The starting design is a nanobody modelled against the ribosomal processing cysteine protease Prp from Anaerococcus. Its three binding loops, CDR1 to CDR3, sit across a target helix and the loop and strand that follow it.

Target: MINVDLLIKEGRTVGYEIRGHADFAEHGTDIVCSAVTILAYTCINTLDKYVTDVDFIDDGDILKLKTCENSKEVDVVFDYFETGIQTLLGNYSDYVKLNYKET

Starting nanobody: EVQLVESGGGLVQPGGSLRLSCAASGFTFRNKSMSWVRQAPGKGLEWIGRIMIVPLAKYNPSLESLVTISRDNSKNTLYLQMNSLRAEDTATYYCARVKSGSIDLSNLDNLDVWGQGTTVTVSS

Predicted starting complex, target first:
Amino acid sequence: MINVDLLIKEGRTVGYEIRGHADFAEHGTDIVCSAVTILAYTCINTLDKYVTDVDFIDDGDILKLKTCENSKEVDVVFDYFETGIQTLLGNYSDYVKLNYKET
Amino acid sequence: EVQLVESGGGLVQPGGSLRLSCAASGFTFRNKSMSWVRQAPGKGLEWIGRIMIVPLAKYNPSLESLVTISRDNSKNTLYLQMNSLRAEDTATYYCARVKSGSIDLSNLDNLDVWGQGTTVTVSS
């Protein structure tokens, strides 16, 4: 089970925390793990173009991303990420869970 | 102190290959996009390419066939592999840190920390 936590502050997404039973880097052959990983990685590489400060951690057990900036561009990028996870849940809800965490 | 230190420059024959290294210190290397830039003698600065936080490199189209940018976050090191070198590739090569929020990949004004450079001379 992969747990995807969207971090919410004042009604806006400000980041994510992703963890699961398997190490993302060592188990990249899992179709669901690979799909979640590419969504998370694309999210950070895109955000880096639009925000002046990002906090990204990939330690093999957890992927974390957080930003303090608010803009339309940031909201769209996180909406894409959330929609991607929701699309994955349509066929793989036994393997991935999406949660919302107020911060 | 934030520092970038290039190494690996020197003399190489036409058609040769060279790998440059850039050692980073004083900041969280894995959280920054990085760029390579060069300056030929008597010429302006020329952007070579940018590598993103999760490694994906984008290149100046005129140099794309000659160069490969990579990074090793465990060693805080940025690399530039150059192949099939020509006399016109003689330059000082700089690594630089990309300021976050920089949508224009090739805009050199978005580079906030520069190394001192390493000189590559392509000559018979």
């Amino acid at each position: 089970m992969i747990n995807v936590d969207l971090l919410i502050k004042e009604g806006r997404t400000v980041g994510y925390e992703i963890r699961g039973h398997a190490d993302f880097a060592e188990h990249g052959t899992d179709i669901v793990c690979s799909a979640v990983t590419i969504l998370a990685y694309t999210c950070i590489n895109t955000l880096d173009k639009y925000v002046t400060d990002v906090d990204f951690i990939d330690d093999g057990d957890i992927l974390k991303l957080k930003t303090c900036e608010n803009s339309k561009e940031v909201d769209v990028v996180f909406d894409y990420f959330e929609t991607g996870i929701q699309t994955l849940l349509g066929n793989y809800s036994d393997y991935v869970k999406l949660n919302y965490k107020e911060t | 102190e934030v520092q970038l230190v290039e190494s690996g420059g020197g003399l190489v024959q036409p058609g040769g290959s060279l790998r440059l290294s850039c050692a980073a210190s004083g900041f969280t290397f894995r959280n920054k996009s990085m760029s390579w830039v060069r300056q030929a003698p008597g010429k302006g600065l020329e952007w070579i390419g940018r590598i993103m936080i999760v490694p994906l490199a984008k290149y100046n189209p005129s140099l794309e066939s000659l160069v490969t940018i990579s990074r090793d976050n465990s060693k805080n090191t940025l690399y530039l592999q150059m192949n099939s070198l020509r006399a016109e590739d003689t330059a000082t090569y700089y690594c630089a840190r990309v300021k976050s929020g920089s949508i224009d990949l090739s805009n050199l004004d978005n580079l906030d920390v520069w190394g001192q450079g390493t000189t590559v001379t392509v000559s018979s």

Numbering is sequential along each chain and follows no antibody scheme. Binder Ser33, Arg50 and Ser100 converge on target Asp48, while CDR2 lies against target Tyr41, Ile44, Asn45 and Phe56. All structures and outcomes here are computed, not measured. Each variant is made from, and compared with, the best design so far, and its mutations are kept only if it ranks higher.

## Variant 1

Problem: What do the larger side chains of Ile53Met+Val54Tyr+Gly101Glu do?

Solution: The variant ranks far lower, with no reliable pose. Binder Ile53 and Val54 ordinarily cover target Tyr41, Ile44 and Phe56, while binder Gly101 hydrogen-bonds to the target backbone. Added bulk may crowd either site.

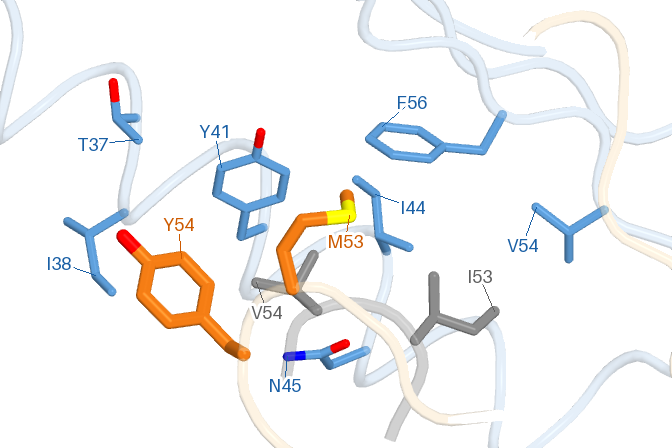
Val54Tyr+Ile53Met near target Tyr41, Ile44 and Phe56, with old side chains gray, new ones orange and target residues blue. In every panel, a dashed line is a polar contact in that particular model; only those that persist from model to model count as bonds in the text.

## Variant 2

Problem: How do two amides, Ser33Asn+Leu56Gln, fare?

Solution: They rank much lower, and placement becomes uncertain. Binder Ser33 starts with a hydrogen bond to target Asp48, whereas binder Leu56 only grazes target Asn45, so losing the serine seems the likelier cause.

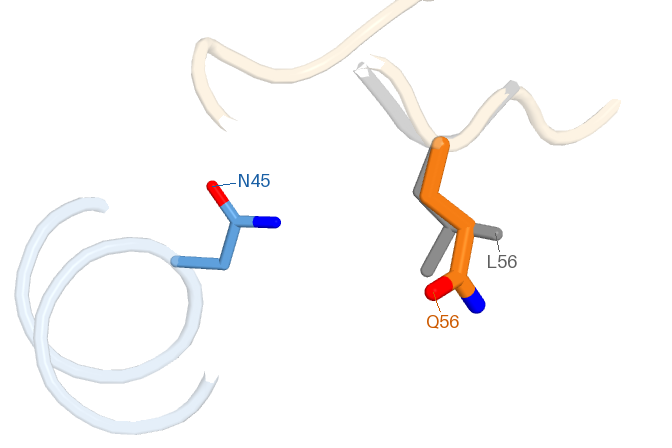
Leu56Gln beside target Asn45, overlaid on the earlier pose.

## Variant 3

Problem: Where does Asn31Met+Gly101Glu rank?

Solution: Far lower, without a dependable pose. Methionine's side chain cannot reproduce binder Asn31's hydrogen bond to the target Phe56 backbone, and glutamate may disturb binder Gly101's backbone bonds to target Asp48 and Val51.

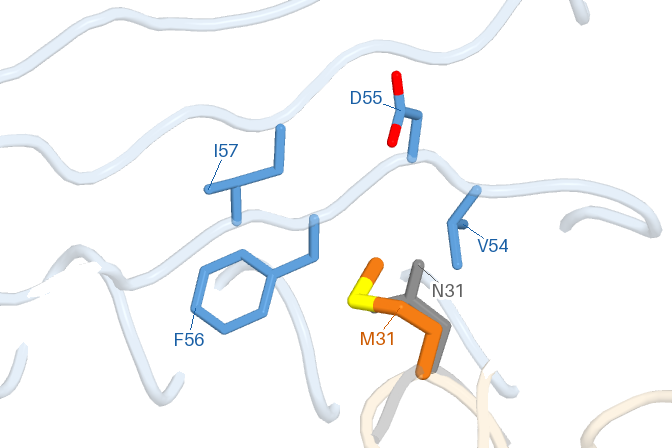
Asn31Met near target Asp55 and Phe56, overlaid on the earlier pose.

## Variant 4

Problem: Does Ser33Lys+Gly101Val help?

Solution: No, it ranks far lower. Both original residues hydrogen-bond to target Asp48. Lysine could pair with that acid, but no clear pose emerges, perhaps because the replacements need more room.

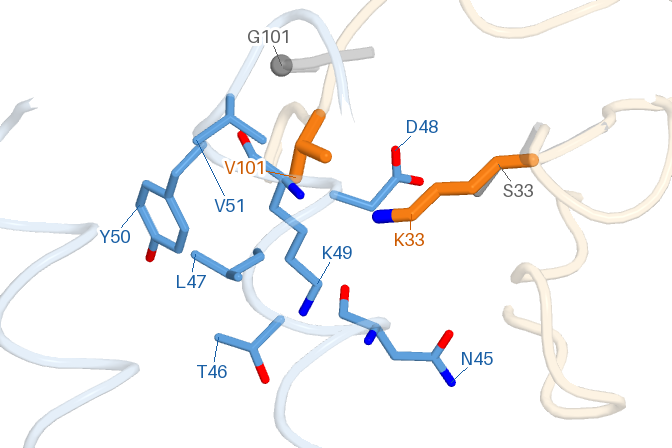
Gly101Val+Ser33Lys near target Asp48 and Lys49, overlaid on the earlier pose.

## Variant 5

Problem: What follows from adding three charges, Asn31Asp+Ser33Arg+Ile53Lys?

Solution: The rank drops steeply, and the pose is unresolved. Binder positions 31 and 33 lose the side chains that bonded to target Phe56 and Asp48. Lysine also plausibly suits target Ile44 less than the greasy isoleucine it replaces.

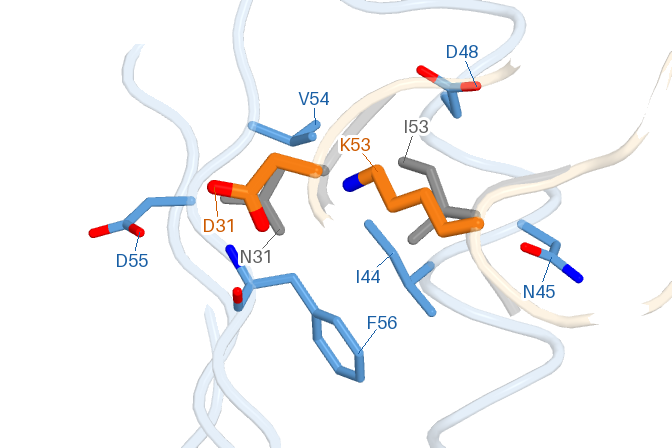
Ile53Lys+Asn31Asp near target Ile44, Asp48 and Phe56, overlaid on the earlier pose.

## Variant 6

Problem: How does Val54Thr+Ser102Asp compare?

Solution: It ranks lower, with no trustworthy pose. Threonine keeps valine's shape but may bring an unwelcome hydroxyl against target Tyr41 and Phe56. Aspartate adds negative charge where serine brushed target Asp48 and Lys49.

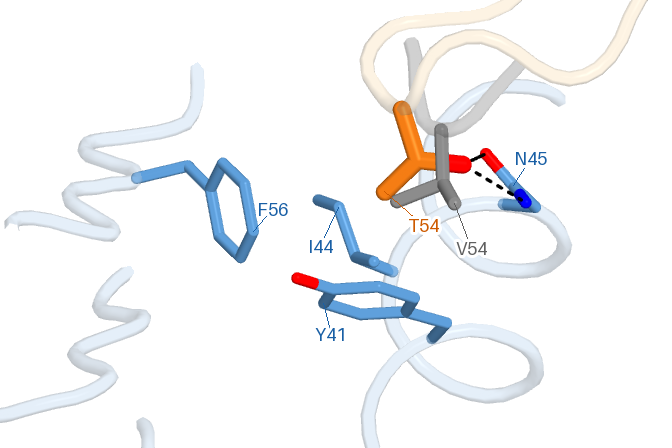
Val54Thr beside target Tyr41 and Phe56.

## Variant 7

Problem: What about Ser33Lys+Ser100Ala?

Solution: This pair ranks far lower. It removes two hydroxyls that hydrogen-bond to target Asp48, and the uncertain placement leaves open whether lysine could replace either.

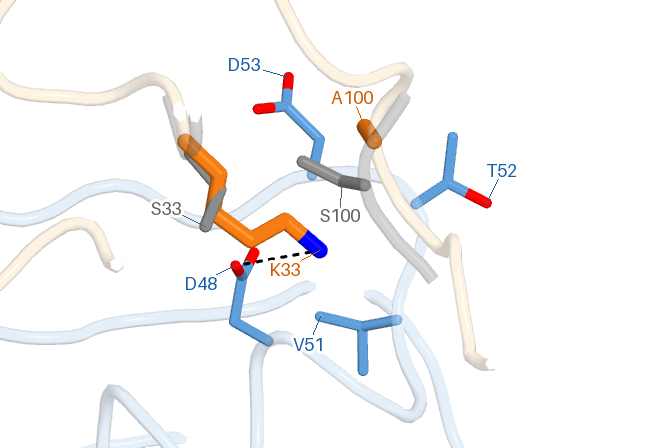
Ser100Ala+Ser33Lys near target Asp48 and Thr52.

## Variant 8

Problem: What comes of Ser33Gly+Ile53Leu?

Solution: A much lower rank, and no settled pose. Glycine has no hydroxyl to offer target Asp48, and leucine's different branching may alter the fit against target Ile44.

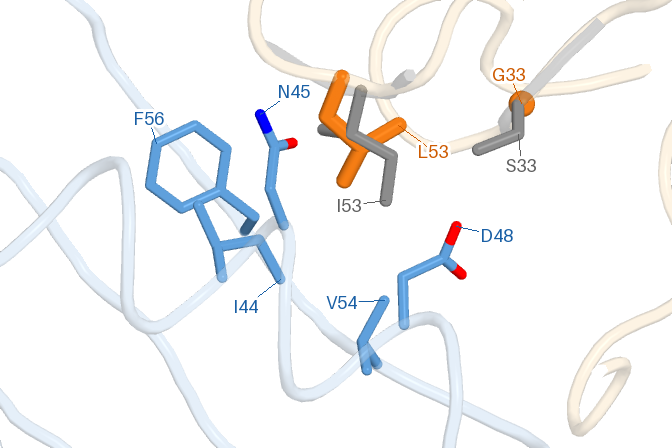
Ile53Leu+Ser33Gly near target Ile44 and Asp48, overlaid on the earlier pose.

## Variant 9

Problem: Is Ser33Thr+Val54Pro+Leu56Tyr an improvement?

Solution: It ranks far lower and cannot be placed reliably. Threonine keeps a hydroxyl for target Asp48, but proline lacks a backbone NH, which could cost binder position 54 its bond to target Asn45. Tyrosine adds bulk nearby.

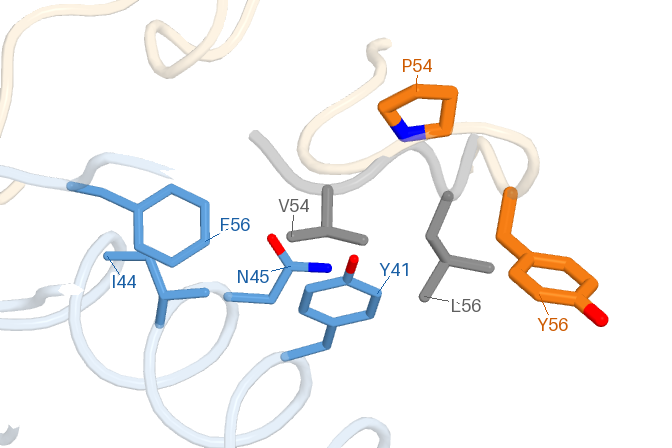
Val54Pro+Leu56Tyr near target Tyr41 and Asn45, overlaid on the earlier pose.

## Variant 10

Problem: What does Ser100Gly+Ser102Thr do in CDR3?

Solution: It ranks higher, and both mutations carry forward. Glycine gives up serine's hydrogen bond to target Asp48, and threonine makes no lasting contact. However, binder Lys32 gains a salt bridge to target Asp53 and a hydrogen bond to the target Thr52 backbone. Trimming CDR3 may let CDR1 settle closer.

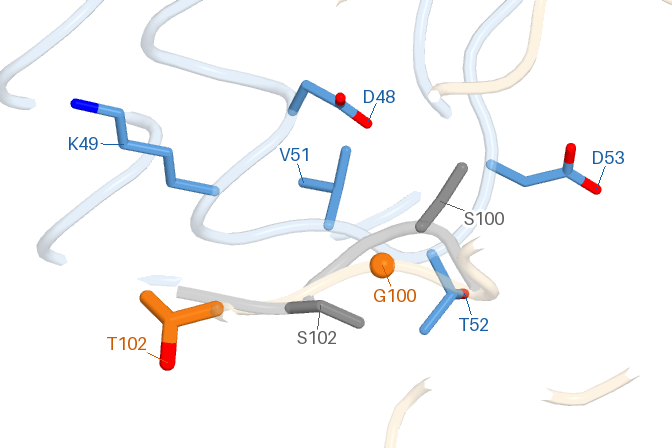
Ser100Gly+Ser102Thr near target Asp48, Thr52 and Asp53.

## Variant 11

Problem: How does Lys32Tyr+Ile53Val+Val54Asp fare?

Solution: It ranks far below the best design so far, its pose uncertain. Tyrosine cannot keep the salt bridge to target Asp53, valine offers target Ile44 less surface, and aspartate probably suits the hydrophobic patch around target Tyr41 poorly.

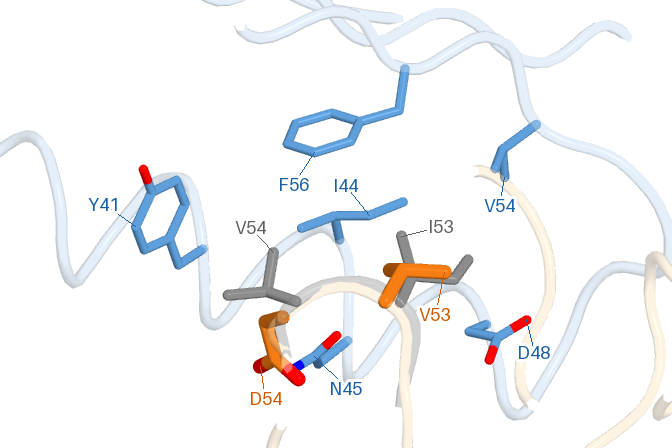
Val54Asp+Ile53Val near target Tyr41 and Ile44, overlaid on the earlier pose.

## Variant 12

Problem: Which way does Ser33Arg+Met52His move the design?

Solution: It ranks lower, although arginine forms a salt bridge with target Asp48 and binder Asp104 gains one with target Lys49. Histidine keeps methionine's contact with target Asn45 but not Lys49, and binder Ile53 leaves target Phe56. The lost packing may outweigh the new charge pairs.

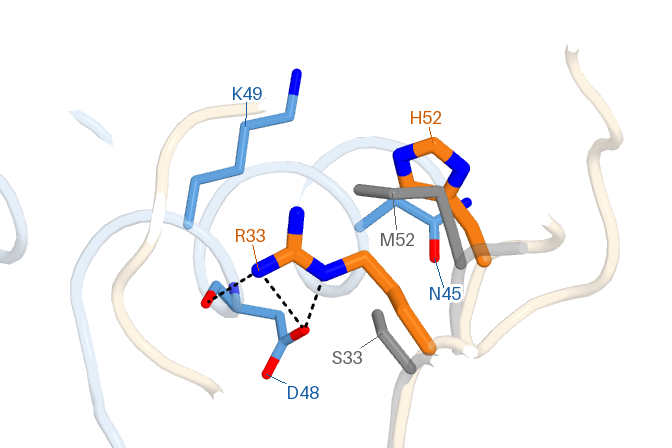
Met52His+Ser33Arg beside target Asn45, Asp48 and Lys49.

## Variant 13

Problem: Do two aromatic rings, Ile53Tyr+Lys99Tyr, help?

Solution: Together they rank lower. Binder Tyr53 adds a hydrogen bond to target Asp48 but trades contact with target Phe56 for target Val54, while binder Tyr99 rests on target Thr52, which lysine only grazed. Leaving the phenylalanine may be the cost.

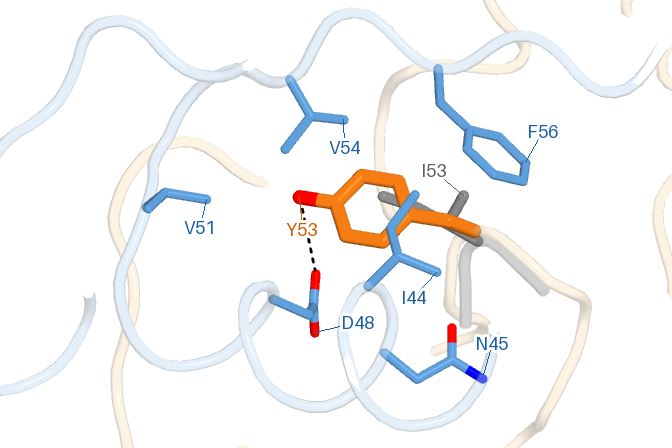
Ile53Tyr among target Ile44, Asp48, Val54 and Phe56.

## Variant 14

Problem: What is the effect of Lys58Val+Ile103Pro+Asn107Asp?

Solution: The design ranks higher and keeps all three. None of the replaced residues holds a steady contact in the preceding design, but binder Pro103 now lies against target Lys49. Binder Gly101 bonds to that lysine's backbone, and binder Asn31 to the backbone of target Val54 and Phe56. Proline may stiffen CDR3 usefully, though its contribution is not isolated.

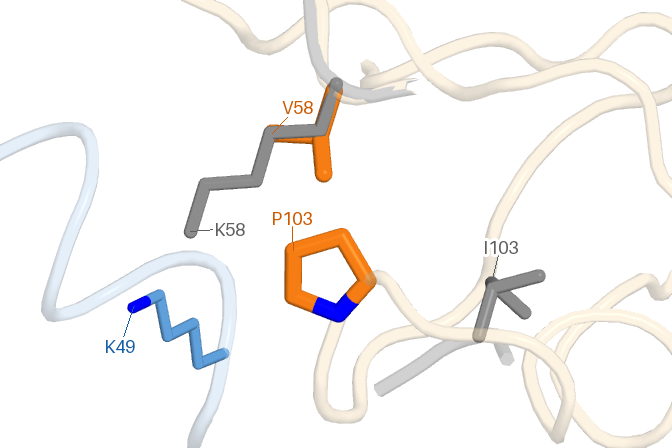
Ile103Pro+Lys58Val with target Lys49, the old binder overlaid on the new pose.

## Variant 15

Problem: Where does Pro55Ile+Leu108Ile rank?

Solution: Higher, so both mutations stay. Unlike the proline, binder Ile55 reaches target Tyr41, plausibly extending CDR2's hydrophobic cover. Binder position 108 has no stable target contact before or after.

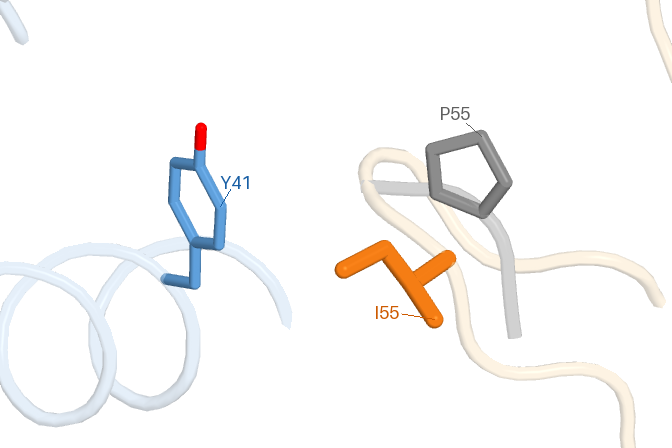
Pro55Ile beside target Tyr41.

## Variant 16

Problem: What happens with the bulkier Val54Leu+Gly100Trp?

Solution: It ranks far lower, even though leucine adds contact with target Ile44 and tryptophan with target Thr52. Binder Ile53 loses its backbone bond to target Asn45 and its contact with target Phe56, and binder Gly101 switches from target Lys49 to Val51. The bulk seems to shift the interface.

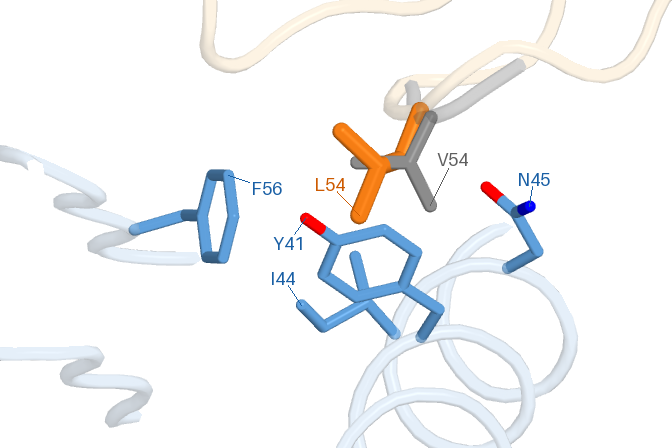
Val54Leu among target Tyr41, Ile44, Asn45 and Phe56.

## Variant 17

Problem: How does Arg30Ser+Lys99Arg compare?

Solution: It ranks about level and is not kept. Serine loses binder Arg30's hydrogen bond to the target Phe56 backbone, perhaps offset by binder Asn31 now resting against that residue. Binder position 99 still only skims target Val51 and Thr52.

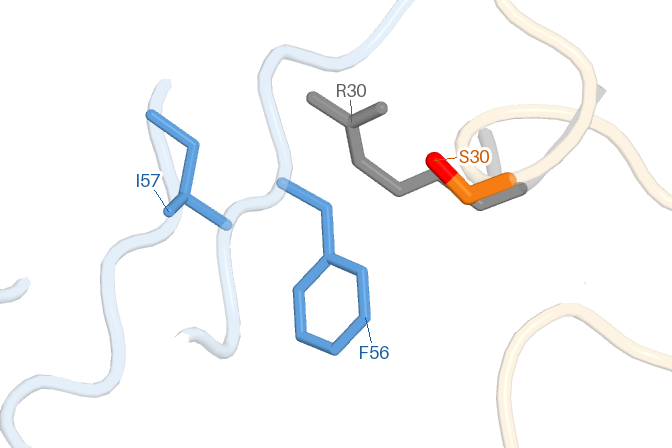
Arg30Ser near target Phe56 and Ile57.

## Variant 18

Problem: What does Asn31Met+Lys32His do in CDR1?

Solution: The variant ranks much lower. Methionine touches target Asp55 but forfeits asparagine's two hydrogen bonds to the strand's backbone, and histidine loses lysine's links to target Thr52 and Asp53. Binder Ile53 also slips off target Phe56, suggesting that these polar anchors help position CDR2.

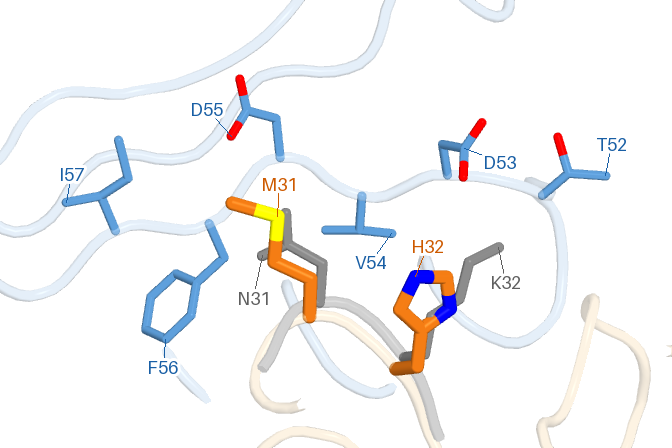
Asn31Met+Lys32His along target Thr52 to Ile57.

## What the target wants

The best design overall carries Pro55Ile+Lys58Val+Ser100Gly+Ser102Thr+Ile103Pro+Asn107Asp+Leu108Ile. It ranks far higher than the start, and its interface is predicted with confidence.

Final nanobody: EVQLVESGGGLVQPGGSLRLSCAASGFTFRNKSMSWVRQAPGKGLEWIGRIMIVILAVYNPSLESLVTISRDNSKNTLYLQMNSLRAEDTATYYCARVKGGTPDLSDIDNLDVWGQGTTVTVSS

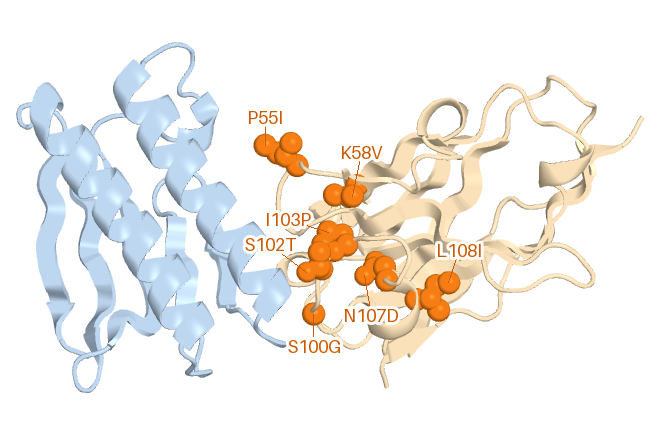
The final complex, with the target pale blue, the binder pale orange and side chains that differ from the start as orange spheres.

The predictions favor an aliphatic centre: binder Ile53, Val54 and Ile55 covering target Tyr41, Ile44 and Phe56, with backbone bonds to target Asn45 and binder Met52 alongside. Around it they favor polar anchors, with binder Asn31 bonding to the target strand's backbone, binder Lys32 pairing with target Asp53, and binder Ser33 and Arg50 meeting target Asp48. Binder Arg30 appears more dispensable. In CDR3 they favor glycines at 100 and 101, with Pro103 against target Lys49.

They disfavor variants that put charged, polar or larger side chains at binder positions 53 and 54, replace binder residues 31 to 33, or enlarge those glycines. Because the mutations come in groups, each preference is an inference. Extra contacts alone do not raise the predicted rank: in variants 12, 13 and 16 they come with lost packing on target Phe56, and all three rank lower.